Engineer: The target is the Ubiquitin 3 binding protein But2 C-terminal domain-containing protein from Endocarpon pusillum.

Target sequence: MHFTAAAISTLATLGFISASPTPMAAPADLAARACTTIQPAYISYFEKATPTESTSGFGNYRLARTGGPNSNTIKSAFRFDNIPAGATGCMLQFRLGAGQEPAVGANDASLFTVEGQVDETTNWNNQPIKDAQVSSLQFPTTRAPEAYETIVYASTCPESGSVSFLLEESDWQQNAGSIAFRQGPASGFSMIYNC

Starting minibinder: MKVRVSYLANNKKEEEVIDIDDGETKVVEFEPDGIEVTLKVKDDELTVKVGDKEKSASDGFIDILVETDDGAVLIFIMIED

Folding the sequences together gives this model.
Amino acid sequence: MHFTAAAISTLATLGFISASPTPMAAPADLAARACTTIQPAYISYFEKATPTESTSGFGNYRLARTGGPNSNTIKSAFRFDNIPAGATGCMLQFRLGAGQEPAVGANDASLFTVEGQVDETTNWNNQPIKDAQVSSLQFPTTRAPEAYETIVYASTCPESGSVSFLLEESDWQQNAGSIAFRQGPASGFSMIYNC
Amino acid sequence: MKVRVSYLANNKKEEEVIDIDDGETKVVEFEPDGIEVTLKVKDDELTVKVGDKEKSASDGFIDILVETDDGAVLIFIMIED
Repeated sequence: MHFTAAAISTLATLGFISASPTPMAAPADLAARACTTIQPAYISYFEKATPTESTSGFGNYRLARTGGPNSNTIKSAFRFDNIPAGATGCMLQFRLGAGQEPAVGANDASLFTVEGQVDETTNWNNQPIKDAQVSSLQFPTTRAPEAYETIVYASTCPESGSVSFLLEESDWQQNAGSIAFRQGPASGFSMIYNC
Repeated sequence: MKVRVSYLANNKKEEEVIDIDDGETKVVEFEPDGIEVTLKVKDDELTVKVGDKEKSASDGFIDILVETDDGAVLIFIMIED
């Protein structure tokens, strides 16, 4: 077992539901809408070594440090946009594809919600302010033979329609480490709502 | 094949972009630690060797951690099209 989603007990009871759930007396318009999965609108990573830059782009997350929390460090940030007004049951899903390159060294990542939204101005000198740690992810140390999927966070959906996250090597591991993975159809983060 | 080789140590970052043809071997050395990275491409597969560690990939990335007297060094290689 190479991935740990800390203490989100309600995820197991929600499951993935077919297109025909039993409706409730709650808002009929929302109950008639299909369960929806969206991808991040923004993904970047930023580094202590180049503190005014970020590597923005679709496709890659990078986390690294050369020692303890104050060493040379790389963190990842991502954002979801266009969550409809009135959407319910927002869940953050994490997936890794089969054949995922294993982490080297420190392999635990901490996932945070953040104040405001991350964008192209996010860098080491302009880091998002952490709100709360919502999960801990332990990455595999051997090449994974099968795909992996879990729900790592569940909340009410944001009224603004956007939500941002920060991902970094966990500060309780003091050794050096490197974690990288791609955003794609079978890998990375997705937001799920109305399920 | 185009690859980006990144070296990250406590007080230093270096990066080099290399084109490697099939059947070719390239060696990149990072100072002052004298870390030698050997890159070989065969049949669209990149093989990277650093000391006694060896990894291969046909896409994506390879990462290797090397312990030195001055701390850890992270070698990160991204395969770029």

Analyst: All structures and binding effects here are model predictions, not experimental findings.

Engineer: The first trial is A9E. The binder's Ala9 makes a backbone hydrogen bond to the target's Asn72. What's the binding outcome?

Analyst: A large predicted reduction, with no reliable placement on the target. A long, charged side chain may be hard to accommodate where the backbones come so close.

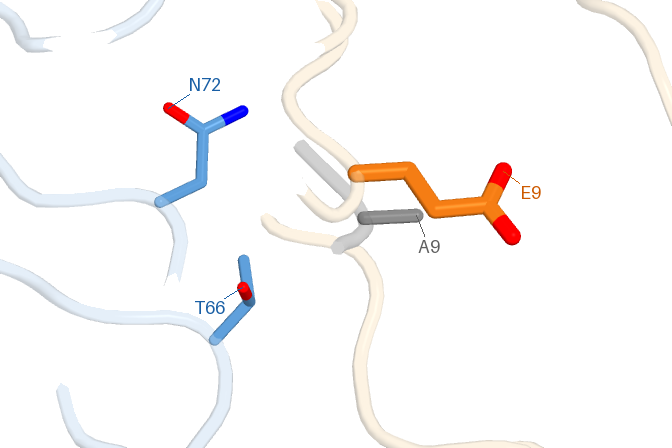
A9E near the target's Thr66 and Asn72, with the old side chain gray, the new one orange and target residues blue. Here and below, any dashes link polar atoms that lie close in one sampled model; a bond that most other predictions lack is treated as absent in the text.

Engineer: The binder's loop residue Asn10 hydrogen-bonds to the target's Thr66 and, through the backbone, to Asn72. Does N10H improve complementarity?

Analyst: No, predicted binding is about the same. Histidine keeps the backbone bond and drops the one to Thr66, which suggests that bond is dispensable.

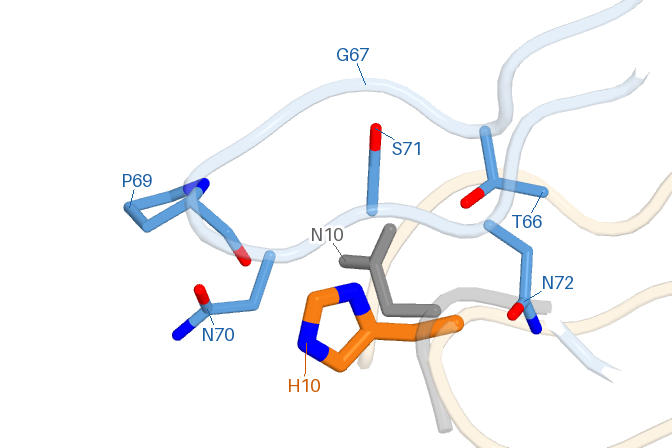
N10H beside the target's Thr66, Asn70 and Asn72.

Engineer: Leu74, in the binder's eighth strand, rests against the target's Gly177 and Ser178. What happens in the L74I variant?

Analyst: Binding likely goes up, and this becomes the reference. Isoleucine touches only Ser178, so added contact isn't the explanation. Its branch near the backbone suits strands and may steady this one.

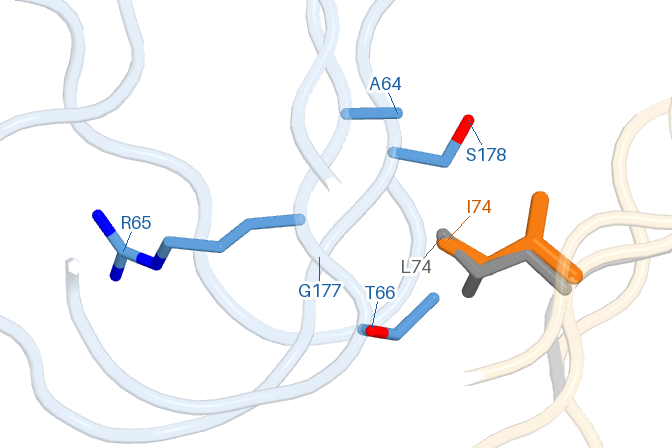
L74I near the target's Thr66, Gly177 and Ser178.

Engineer: On the same strand, Met78 just grazes the target's Tyr45 and Asn60. Is M78V worth pursuing?

Analyst: No, it's predicted to bind far worse. The shorter valine has no lasting contact with the target, though losing so light a touch hardly explains so large a drop.

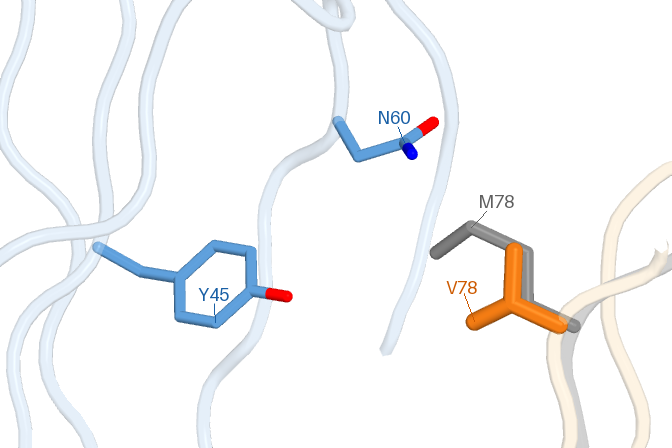
M78V near the target's Tyr45 and Asn60.

Engineer: Leu65, in the binder's seventh strand, lies against the target's Val104 and Ala176. What's the outcome of L65Y?

Analyst: A large reduction in predicted binding. Tyrosine reaches the same two residues, so the trouble may be shape: a broad, rigid ring could fit this small nonpolar patch less well than leucine.

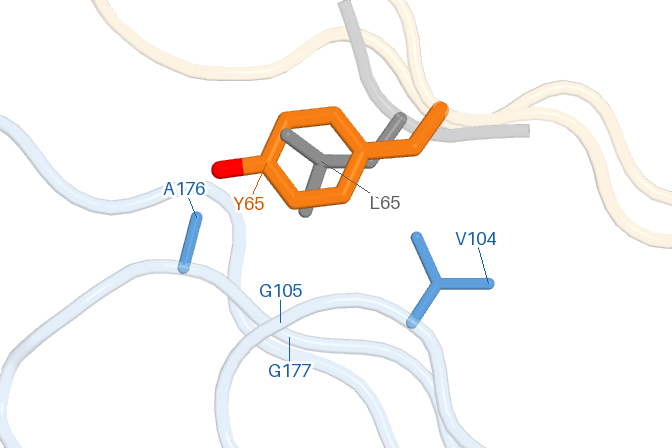
L65Y beside the target's Val104 and Ala176.

Engineer: Ser6, in the binder's first strand, only brushes the target's Arg62. Does S6D make a better match?

Analyst: Yes, predicted binding improves. Aspartate forms a salt bridge with Arg62, and that charge pairing probably drives the gain, even though the binder's Lys13 now sits near the same positive arginine. The reference now carries S6D+L74I.

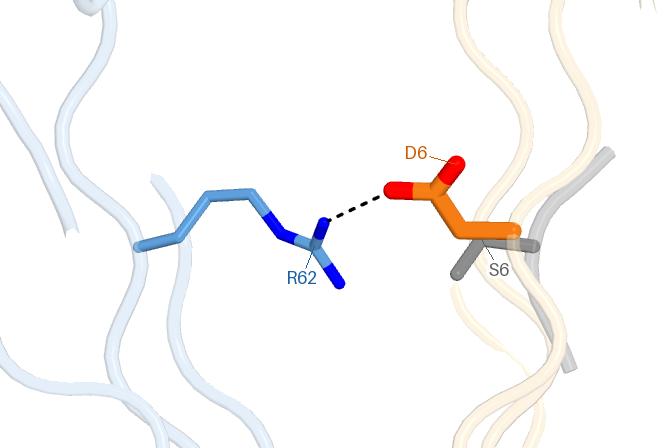
S6D beside the target's Arg62.

Engineer: Back to the binder's Asn10, with its hydrogen bond to the target's Thr66. What happens with N10L?

Analyst: Binding likely falls sharply. Leucine makes only glancing contact with the target's Thr66, Ser71 and Asn72. Histidine gives up the same bond harmlessly, so I suspect leucine suits the loop's shape or polar surroundings poorly.

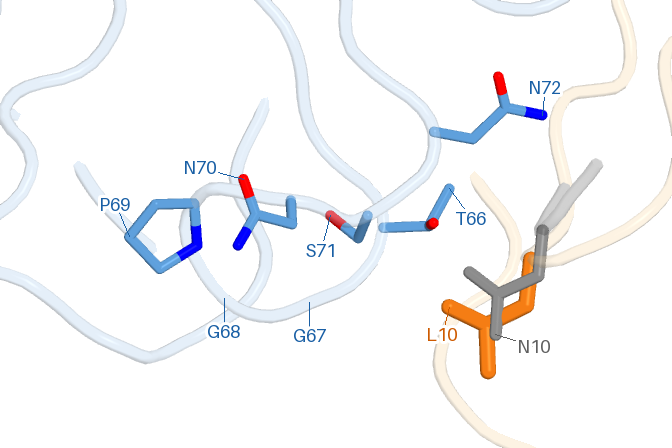
N10L near the target's Thr66, Ser71 and Asn72.

Engineer: In the current reference, the binder's Leu65 touches the target's Val104, Ala176 and Gly177. Is L65H worth pursuing?

Analyst: No, the model has it binding worse. Histidine keeps Val104 and Gly177 and adds a hydrogen bond to the target's Ser178, but loses Ala176. The new bond apparently can't make up for leucine's nonpolar fit.

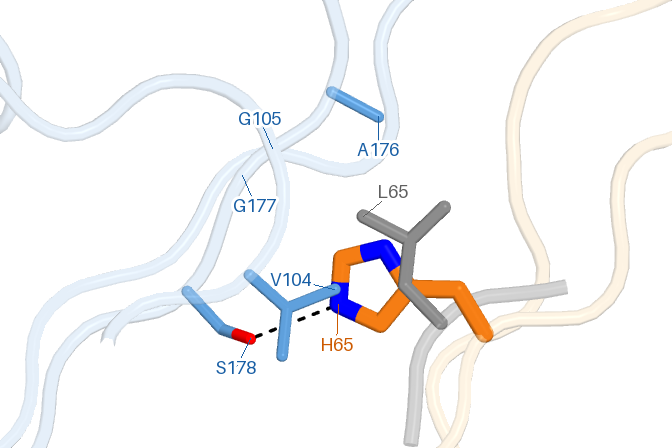
L65H near the target's Val104, Gly177 and Ser178.

Engineer: And the outcome of L65F, replacing that same leucine against the target's Val104, Ala176 and Gly177?

Analyst: A large predicted reduction, although phenylalanine retains all three contacts. It is nonpolar, so polarity alone can't explain the losses here. Tyrosine, histidine and phenylalanine all have flat rings, which points to shape.

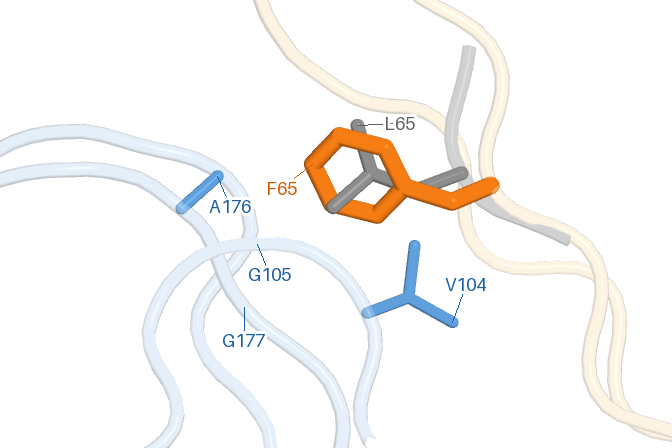
L65F beside the target's Val104, Ala176 and Gly177.

Engineer: The binder's loop residue Asn11 has only slight contact with the target's Asn72. Does N11F improve complementarity?

Analyst: No, modelled binding is much worse. Phenylalanine settles against the target's Asn70, so the contacts don't explain the drop. Asparagine readily adopts turn conformations, and the loop may depend on that.

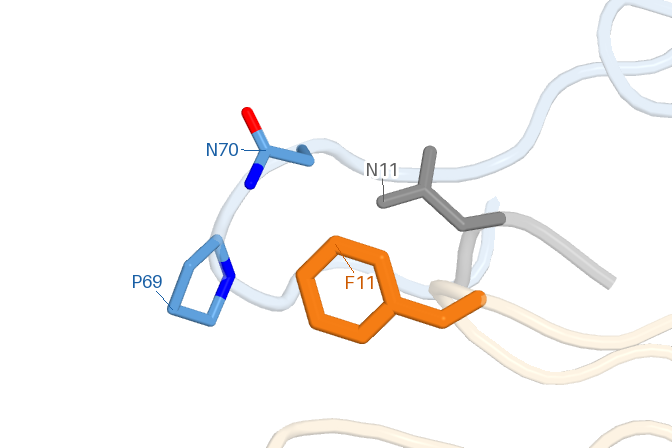
N11F near the target's Pro69 and Asn70.

Engineer: Phe61, in the binder's seventh strand, covers the target's Glu101, Ala180 and Phe181. What happens in the F61D variant?

Analyst: Binding likely goes down. Aspartate makes a salt bridge with the target's Arg182, which also gains a backbone hydrogen bond from the binder's Gly60. The ring's packing is gone, though, and it seems to be worth more than both.

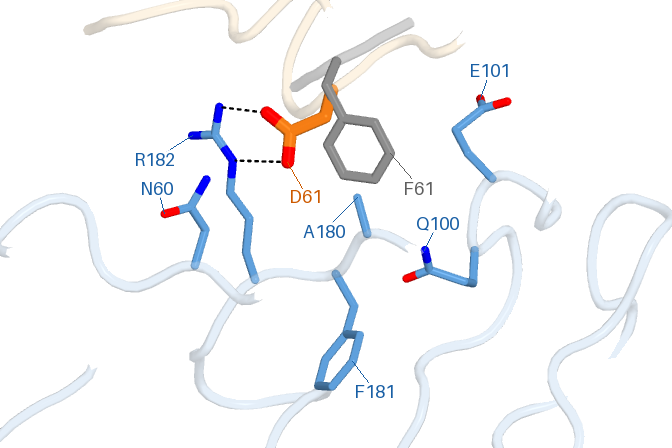
F61D near the target's Glu101, Ala180, Phe181 and Arg182.

Engineer: Next is A9S+N10P. The binder's Ala9 has its backbone bond to the target's Asn72, and Asn10 bonds to the target's Thr66. Is the pair worth pursuing?

Analyst: Yes, it's predicted to bind better, and both swaps join the reference. Serine keeps the backbone bond, while proline nestles against the target's Thr66 and Asn70. Serine stays small and proline may stiffen the loop, but the gain can't be assigned to either alone.

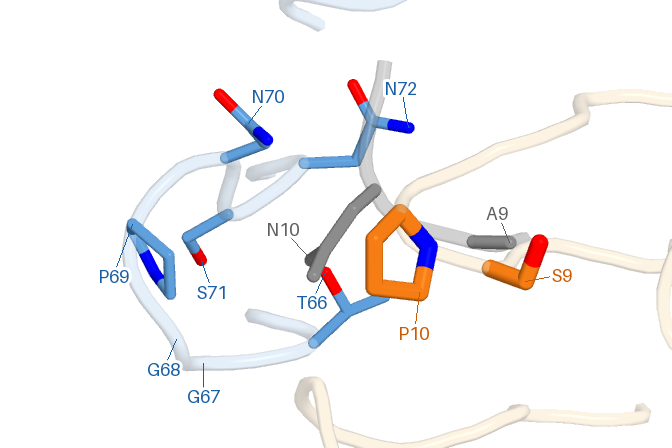
A9S+N10P along the target's Thr66, Asn70 and Asn72.

Engineer: The binder's Asp63 hydrogen-bonds to the target's Ser178 and, through the backbone, to Glu101. The binder's Phe76 lies on the target's Arg62 and Ala180. What's the outcome of D63L+F76M?

Analyst: No meaningful shift in the prediction, so the reference stands. Leucine keeps the backbone bond and trades the Ser178 bond for packing on the target's Glu101, Val104, Ser178, Ile179 and Ala180. Methionine holds on to Arg62 but not Ala180. Both swaps could be neutral, or they could cancel.

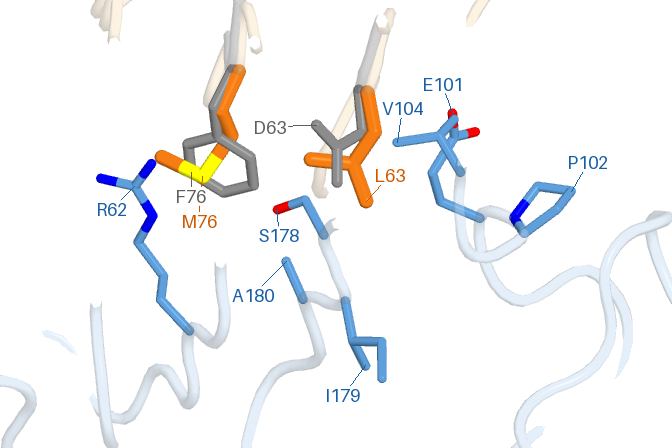
D63L+F76M among the target's Arg62, Glu101, Val104, Ser178 and Ala180.

Engineer: Leu8, in the binder's first strand, contacts the target's Thr66, Asn72 and Ile74, and the binder's Asp63 still bonds to the target's Glu101 and Ser178. Does L8F+D63E improve the fit?

Analyst: No, predicted binding worsens. Glutamate preserves both hydrogen bonds. Phenylalanine spreads farther, reaching the target's Glu47 among others, while the binder's Lys13 loses its salt bridge to Glu47 and its contact with the target's Ala49. The ring may be crowding out the lysine, though neither swap is isolated.

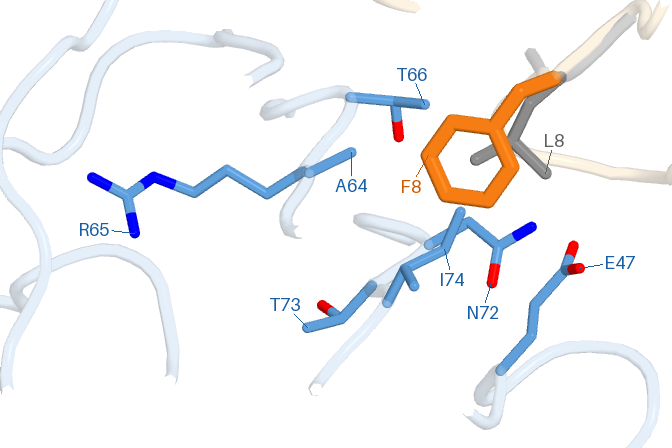
L8F near the target's Glu47, Thr66, Asn72 and Ile74.

Engineer: The binder's Ala72 shares a backbone-to-backbone hydrogen bond with the target's Thr66, and the binder's Phe76 sits on the target's Arg62 and Ala180. What happens with A72L+F76W?

Analyst: Binding likely drops steeply, and the model finds no convincing arrangement of the complex. Both swaps add bulk to the eighth strand, which could hold it off the target. Either or both may be responsible.

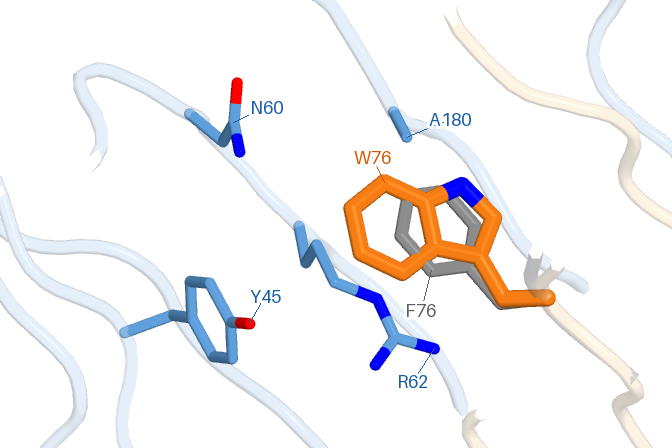
F76W laid onto the earlier design's pose, near the target's Asn60, Arg62 and Ala180.

Engineer: The binder's Ser9 makes the backbone bond to the target's Asn72. Is S9L worth pursuing?

Analyst: No, it's expected to bind worse. That bond survives, but the binder's Pro10 comes off the target's Thr66, and the binder's Lys13 comes off the target's Ala49. Together with the glutamate result, this suggests that a larger side chain here disturbs how the loop sits.

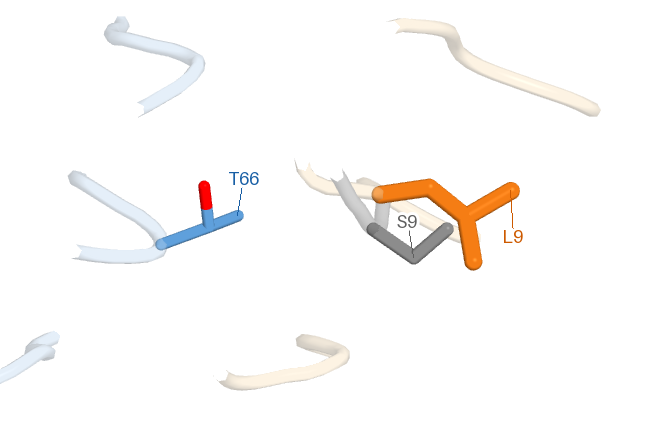
S9L near the target's Thr66.

Engineer: Now L8P+F76Y. The binder's Leu8 meets the target's Thr66, Asn72 and Ile74, and its Phe76 meets the target's Arg62 and Ala180. What's the outcome?

Analyst: A large predicted reduction, leaving no dependable binding pose. Proline lacks the backbone NH used in strand pairing and may distort the first strand, while tyrosine's hydroxyl may lack room. The two effects can't be separated.

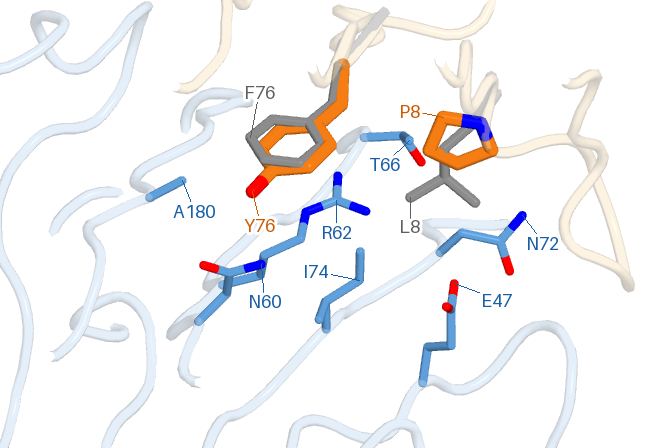
L8P+F76Y laid onto the earlier design's pose, near the target's Arg62, Thr66, Ile74 and Ala180.

Engineer: Does D63L on its own improve complementarity, given the binder's Asp63 bonds to the target's Glu101 and Ser178?

Analyst: No, predicted binding is essentially unchanged. Leucine again keeps the backbone bond and lies against the target's Glu101, Val104, Ser178 and Ile179, while the binder's Leu65 loses touch with the target's Gly177. The new packing seems to offset what is lost. This also suggests F76M is roughly neutral, at least alongside D63L.

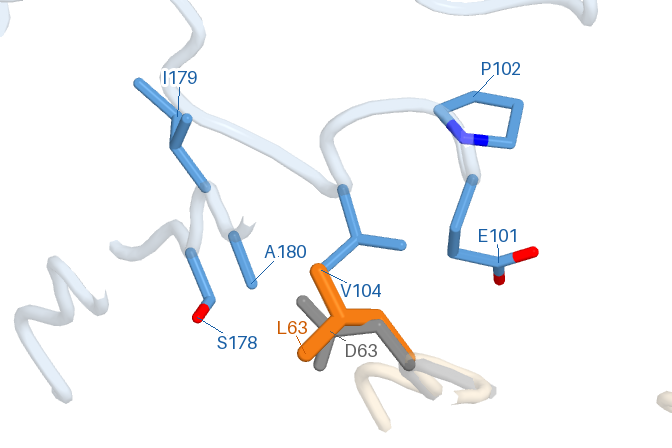
D63L near the target's Glu101, Val104, Ser178 and Ile179.

Engineer: Which design comes out best overall?

Analyst: The one carrying S6D+A9S+N10P+L74I. It's predicted to bind far better than the start, with a confidently modelled interface.

Its sequence is: MKVRVDYLSPNKKEEEVIDIDDGETKVVEFEPDGIEVTLKVKDDELTVKVGDKEKSASDGFIDILVETDDGAVIIFIMIED

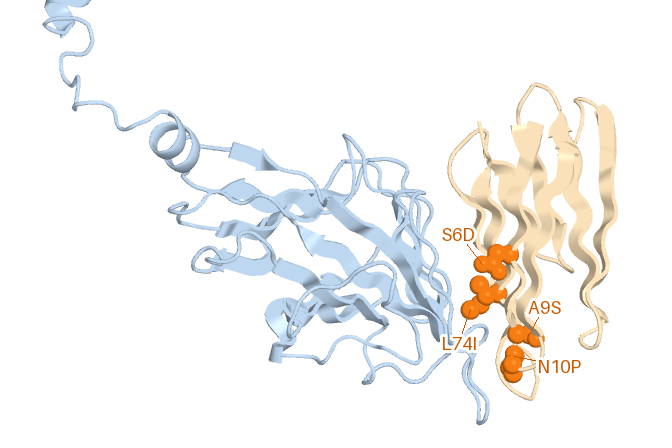
The whole final complex, with the target pale blue, the binder pale orange and side chains that differ from the start as orange spheres.

Engineer: So what does this target want from a binder?

Analyst: The predictions favor strands that lie close against it, held by backbone hydrogen bonds from binder positions 9, 63 and 72 to the target's Asn72, Glu101 and Thr66, respectively. They favor an aspartate at binder position 6 facing the target's Arg62. The best design also pairs its Lys13 and Lys55 with the target's Glu47 and Glu101, though neither lysine is varied.

For packing, they favor the binder's Phe61 over the target's Ala180 and Phe181, its Leu65 on the target's Val104 and Ala176, and its Ile74 by the target's Thr66 and Ser178. The binder's Leu8 and Phe76 also carry the interface, but evidence on replacing them comes only from paired swaps. In the binder's loop region, the favored combination is a small Ser9 with Pro10, keeping Asn11. Position 63 accepts aspartate or leucine.

On the binder, the predictions argue against rings at 65, long side chains at 9, leucine at 10, phenylalanine at 11, valine at 78 and trading Phe61 for a salt bridge. Added bulk at 8, 72 or 76 and proline at 8 are suspect too. Across these trials, side-chain shape appears to matter more than simply touching more of the target.